Student: The target is a GCN5-related N-acetyltransferase, with this sequence: MLQLKVDSEIVLKEIELSDAEEIFKLIDSDRENLRTWLSFVDSTKEIADTKDFIHSIRFLPEDIRDLVTVIIYKNQKIGLIGFKLTDFENKKTEIGYWITKEFENKGIVTKSVVKMIDYAFDTLKLNRIQIKCGIGNEKSSKIPKKLNFKFEGIERSAELLNGKFIDAEVYSILKDEWKF

The binder is an antibody Fv, which starts as: VH: EVQLQQSGPELVQPGASVKISCKTSGYISKFDIIHWVKQSHGKSLEWIGGILFDYELTSYKQSFKDKATLTVDKSSSTAYMELNSLTSEDSAVYYCATRPYAYWGQGTLVTVSA VL: DILLTQSPAILSVSPGERVSFSCRASQSVSNNLHWFQQRINGSPRLLIEYGTKLQSGIPSRFSGSGSGTDFTLTINSVESEDIADYYCQQAFESPYTFGSGTKLEIK

Where do the two meet?

Tutor: Mostly along the target helix carrying Asp49, Lys51, Asp52, Phe53, His55, Ser56 and Phe59, and at Leu60 and Pro61 in the following loop. The heavy chain (HC) covers much of that stretch, while the light chain (LC) also reaches target Met1, Leu17 and Glu21. Numbering is sequential along each chain. The structures and all effects on binding are computed, not measured, and reflect how a prediction model scores the interface.

Student: What does HC I33Q/T58L with LC K53R/F92Y do?

Tutor: HC Ile33 rests against target His55 and Phe59, and HC Thr58 skims Phe59 through Pro61. LC Lys53 forms a salt bridge with target Glu21, and LC Phe92 lies against Met1. The mutant scores far below the starting design, which remains our template, the best design so far. It has no reliable placement on the target. Polar glutamine may suit the two rings poorly, but the changes cannot be judged separately.

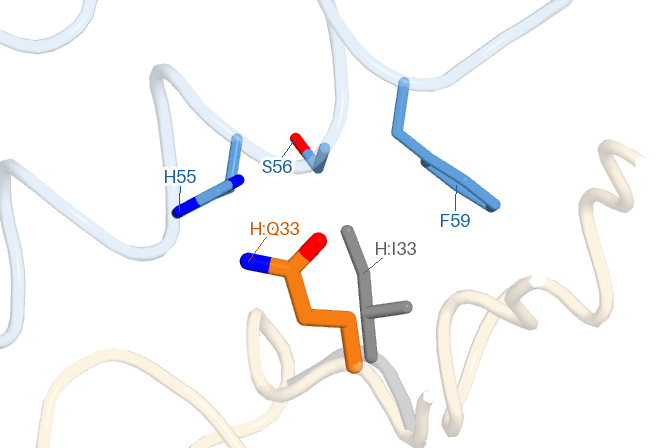
HC I33Q near target His55, Ser56 and Phe59, with the old side chain gray, the new one orange and target residues blue. In every panel, a dashed line is a polar contact in that particular model; some don't hold up in repeat predictions, and the text doesn't count them.

Student: How about HC F31H/L57Y/T58N with LC E49D?

Tutor: HC Phe31 covers target Asp52, Phe53 and Ser56, HC Leu57 meets Leu60, and HC Thr58 is peripheral. LC Glu49 pairs with target Lys51. This also scores far below the template, with an uncertain pose. Perhaps the shorter aspartate misses the lysine, or histidine offers too little nonpolar surface.

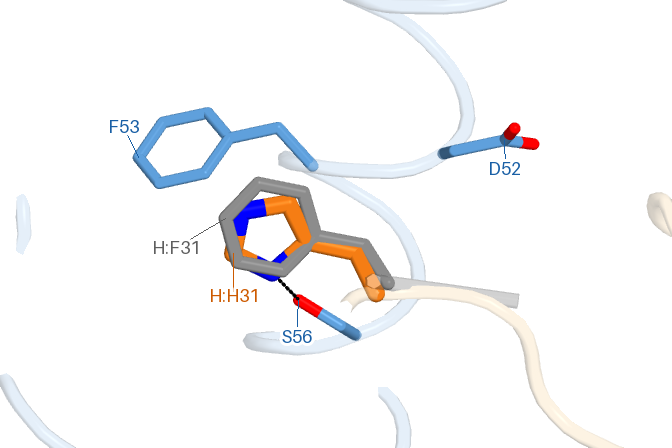
HC F31H beside target Asp52, Phe53 and Ser56.

Student: And HC S29I/F31Y/G50W/L52F?

Tutor: Besides HC Phe31, this replaces HC Ser29 and Gly50, which graze target Asp52 and Phe59 respectively, and HC Leu52, which sits on target Ser56 and Phe59. It lands far below the template and cannot be placed with confidence. Every side chain grows, so crowding against the helix is plausible.

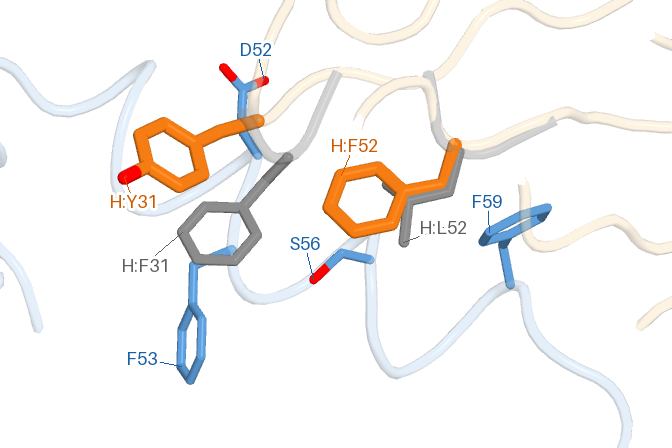
HC F31Y/L52F with target Asp52, Phe53, Ser56 and Phe59.

Student: What happens with HC S29N/I33M/S59I and LC Y50M?

Tutor: HC Ser29 and Ile33 face the helix as before. HC Ser59 hydrogen-bonds to the backbone of target Phe59 and touches Pro61, while LC Tyr50 leans on target Leu17 and Lys51. The mutant scores far below the template, without a dependable pose. Isoleucine has no hydroxyl for that hydrogen bond and methionine has no flat ring, and either loss could matter.

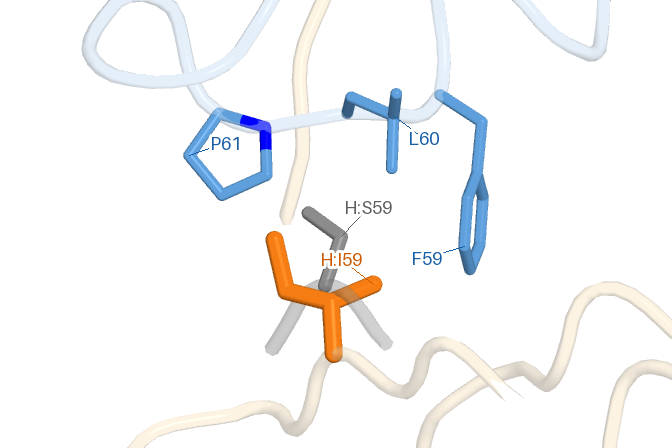
HC S59I next to target Phe59, Leu60 and Pro61.

Student: What about HC P100V alone?

Tutor: HC Pro100, in CDR-H3, contacts target His55. The mutant scores above the template and replaces it. Valine keeps that contact and reaches target Leu17 and Lys51. Nearby, HC His35 gains a hydrogen bond to target His55 and contact with Phe59, and HC Arg99 settles against its salt-bridge partner, target Asp52. The branched side chain probably fills the space better, and removing proline's ring may let the loop adjust.

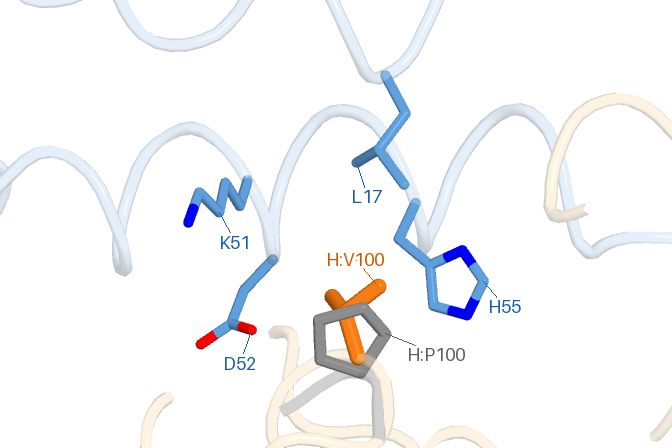
HC P100V among target Leu17, Lys51, Asp52 and His55.

Student: On that template, how does HC F31Y/G50V/T58G with LC S30K fare?

Tutor: HC Phe31 still covers target Asp52, Phe53 and Ser56, and HC Gly50 and Thr58 lie at the fringe of target Phe59. LC Ser30 hydrogen-bonds to target Glu16. The score falls far below the template's, and no trustworthy pose emerges. Valine may not fit where glycine does, though any of the changes could contribute.

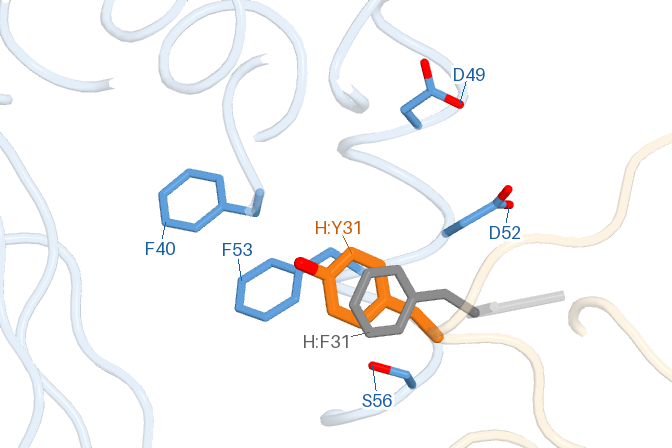
HC F31Y with target Phe40, Asp49, Asp52, Phe53 and Ser56.

Student: What if HC F31Y is the only change?

Tutor: That adds a hydroxyl to the ring over target Asp52, Phe53 and Ser56. It scores about level with the template, which stays. Tyrosine makes the same contacts, so the ring seems to do the work, and this change alone does not explain the earlier drops.

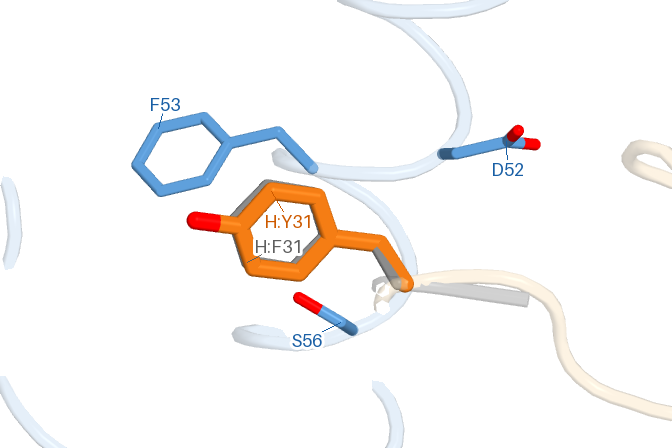
HC F31Y against target Asp52, Phe53 and Ser56.

Student: And HC F31Y/Y101F together with LC S30N/N31K?

Tutor: Along with that same ring, this alters HC Tyr101, which brushes target His55, LC Ser30, bonded to target Glu16, and LC Asn31, just within reach of Glu16 and Ser18. It scores above the template, and all four changes carry forward. LC Asn30 keeps the hydrogen bond and also packs against target Glu16. HC Tyr31 retains the ring's contacts, while HC Phe101 and LC Lys31 stay marginal. The longer amide at LC Asn30 may help, as may a lysine near an acidic patch, but neither is tested alone.

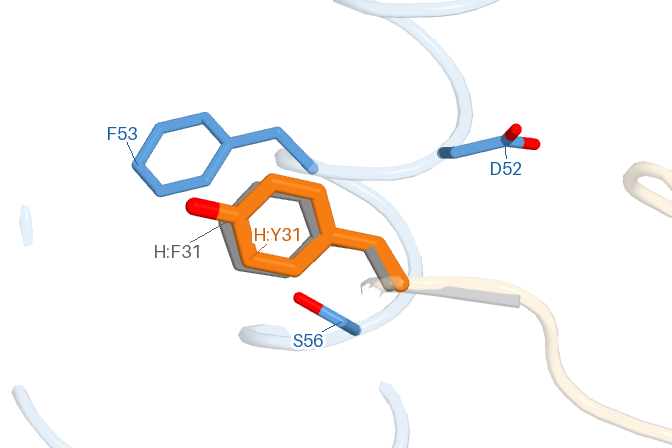
HC F31Y alongside target Asp52, Phe53 and Ser56.

Student: What comes of HC S29M/G50L/F101R with LC F92Y?

Tutor: HC Ser29 now hydrogen-bonds to target Asp52, while HC Gly50 and Phe101 lightly touch target Phe59 and His55 respectively. LC Phe92 lies on target Met1 and bonds through its backbone to Arg58. This mutant scores far below the template, with no clear placement. Enlarging HC Gly50 is again a suspect, although a partly buried arginine could also be costly.

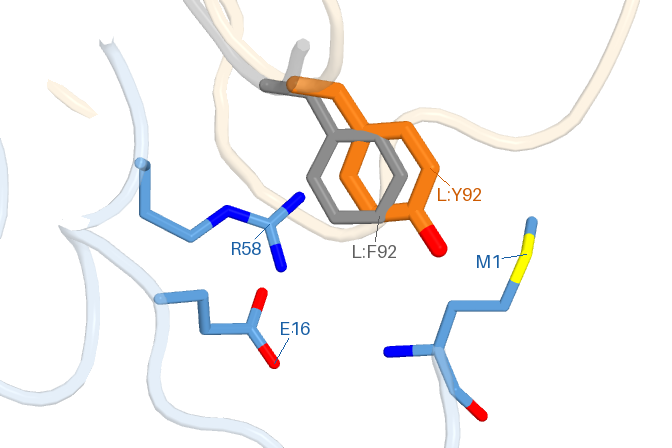
LC F92Y near target Met1, Glu16 and Arg58.

Student: How does HC H35W/L52Y with LC Y50W/A91I compare?

Tutor: HC His35 bonds to target His55 and contacts Phe59, and HC Leu52 only skims Ser56 and Phe59 here. LC Tyr50 covers target Leu17, Ser18 and Lys51, and LC Ala91 just reaches Leu17. The result is far below the template, and the pose is unresolved. Four bulkier residues may overfill the interface, and tryptophan is unlikely to reproduce histidine's hydrogen-bond geometry.

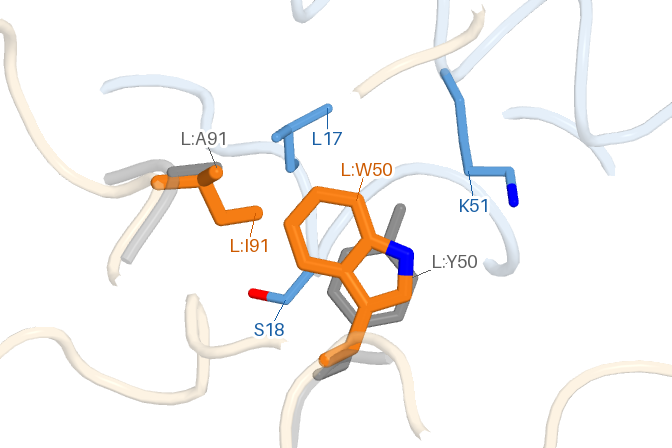
LC Y50W/A91I beside target Leu17, Ser18 and Lys51.

Student: What does HC G50M do by itself?

Tutor: HC Gly50 makes only glancing contact with target Phe59. The mutant scores far below the template and has no credible pose. Here one change is enough, which suggests there is no room for a sizeable side chain. That fits the mutants carrying tryptophan, valine or leucine there. A position with little contact is not necessarily a cavity waiting to be filled.

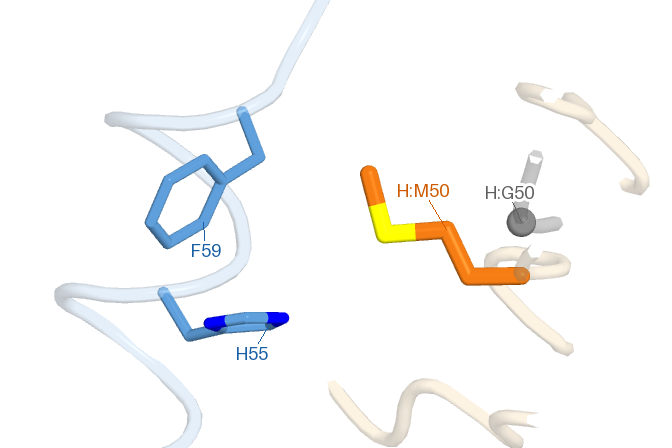
HC G50M with target His55 and Phe59.

Student: And LC S94P?

Tutor: LC Ser94, in CDR-L3, also sits at the edge of target Phe59. This scores above the template and becomes the new one. Proline packs against that ring, and neighboring LC Glu93 gains salt bridges to target Arg58 and Arg65. Proline likely supplies nonpolar surface while holding the loop in a shape that presents the glutamate.

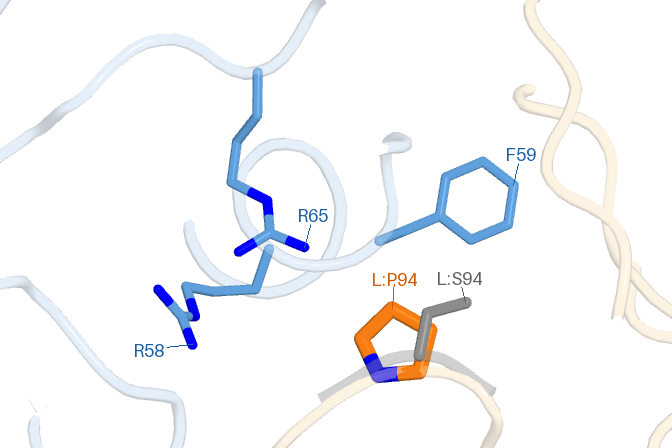
LC S94P near target Arg58, Phe59 and Arg65.

Student: What about HC I28S/I33V with LC A91V/Y96F?

Tutor: HC Ile28 has no consistent target contact, and HC Ile33 sits on target His55, Ser56 and Phe59. LC Ala91 grazes target Leu17, and LC Tyr96 meets His55. The mutant scores above the template, so all four changes are kept. HC Val33 holds the same contacts, and HC Ser28 brushes target Asp49. LC Val91 now packs against target Leu17, and LC Phe96 against both His55 and Phe59. Target Phe59 also gains contact with HC Leu52 while losing HC His35 and Trp47, and HC Asp32 is no longer close to the like-charged target Asp52. Better nonpolar fit and less repulsion are plausible reasons, but the credit belongs to the set.

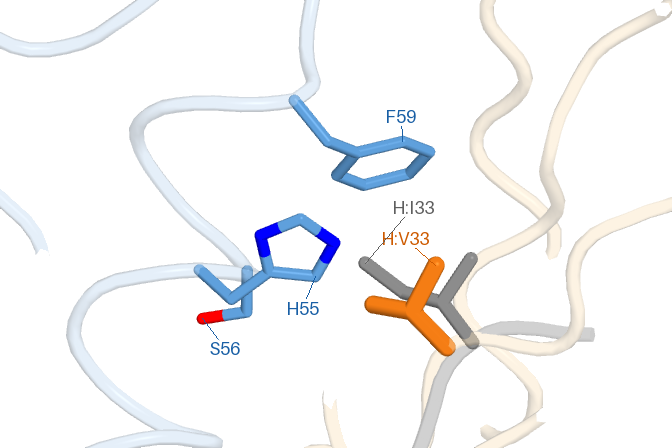
HC I33V against target His55, Ser56 and Phe59.

Student: How does HC S29G fare?

Tutor: HC Ser29 hydrogen-bonds to target Asp52. The mutant scores roughly even with the template, so serine stays. Glycine makes no lasting contact, which suggests the bond adds little, perhaps because water can replace it.

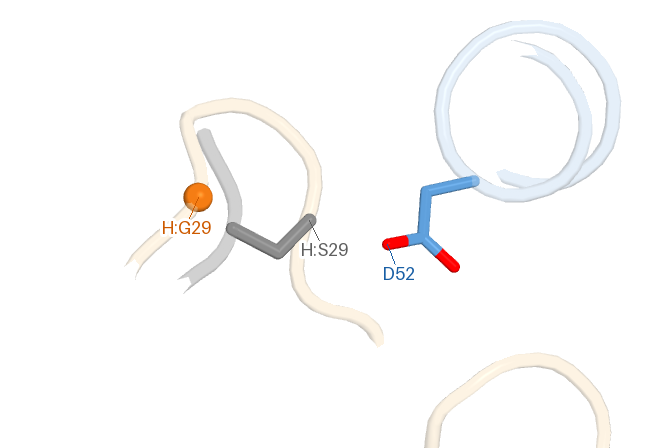
HC S29G beside target Asp52.

Student: And LC F92Y on its own?

Tutor: LC Phe92 touches target Met1, and its backbone bonds to target Arg58. The score is about the same, and the template is unchanged. Tyrosine keeps both interactions and adds a hydrogen bond to the Met1 backbone. That bond may only repay the cost of taking the hydroxyl out of water.

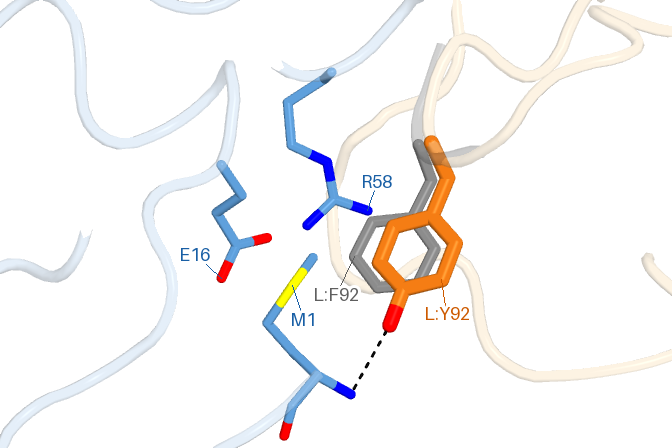
LC F92Y with target Met1, Glu16 and Arg58.

Student: What happens with HC G50A/L52I and LC P94E/F96W?

Tutor: All four positions surround target Phe59. HC Gly50 grazes it and LC Pro94 rests on it, as do HC Leu52, which also meets target Ser56, and LC Phe96, which also meets target His55. The mutant scores far below the template. Yet HC Ala50 packs against target Phe59, HC Ile52 keeps its contacts, and LC Trp96 adds target Arg58. LC Glu94 only skims target Arg58, Phe59 and Pro61, and HC Ser59 loses its packing on Pro61. These contacts hardly explain so large a drop, though crowding or the loss of proline's rigidity might.

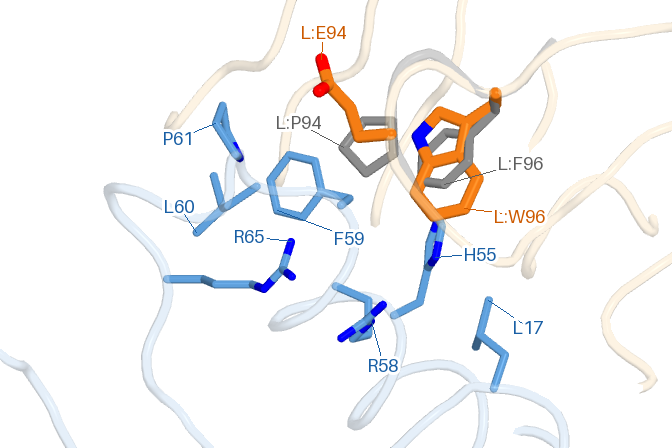
LC P94E/F96W amid target His55, Arg58, Phe59, Pro61 and Arg65.

Student: Which design is best overall?

Tutor: The template carrying HC I28S/F31Y/I33V/P100V/Y101F and LC S30N/N31K/A91V/S94P/Y96F. It scores far above the start, with a confidently predicted interface. Its sequence is: VH: EVQLQQSGPELVQPGASVKISCKTSGYSSKYDVIHWVKQSHGKSLEWIGGILFDYELTSYKQSFKDKATLTVDKSSSTAYMELNSLTSEDSAVYYCATRVFAYWGQGTLVTVSA VL: DILLTQSPAILSVSPGERVSFSCRASQSVNKNLHWFQQRINGSPRLLIEYGTKLQSGIPSRFSGSGSGTDFTLTINSVESEDIADYYCQQVFEPPFTFGSGTKLEIK

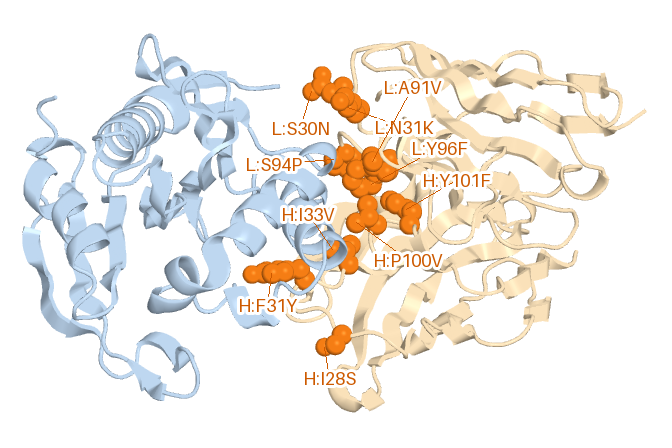
The whole final complex, with the target pale blue, the binder pale orange and side chains that differ from the start as orange spheres.

Student: So what does this target want from a binder?

Tutor: The predictions favor a snug, mostly nonpolar center around target Leu17, His55 and Phe59. It uses compact valines at HC 33, HC 100 and LC 91, along with HC Leu52, LC Pro94 and LC Phe96. HC His35 and Ser59 supply hydrogen bonds to target His55 and the Phe59 backbone. Aromatic rings flank this center at HC 31, LC 50 and LC 92, with phenylalanine and tyrosine scoring alike at HC 31 and LC 92.

Around the rim, they favor complementary polar groups: HC Arg99 for target Glu46, Asp49 and Asp52, LC Glu49 for target Lys51, LC Lys53 for target Glu21, LC Glu93 for target Arg58 and Arg65, and LC Asn30 and Asn32 for target Glu16. Most of these preferences are inferred from modelled contacts, and only HC P100V and LC S94P show gains in isolation.

The predictions argue against enlarging several central residues at once and, most clearly, against replacing HC Gly50. Every mutant with a side chain there scores far below its template, although only methionine is tested alone.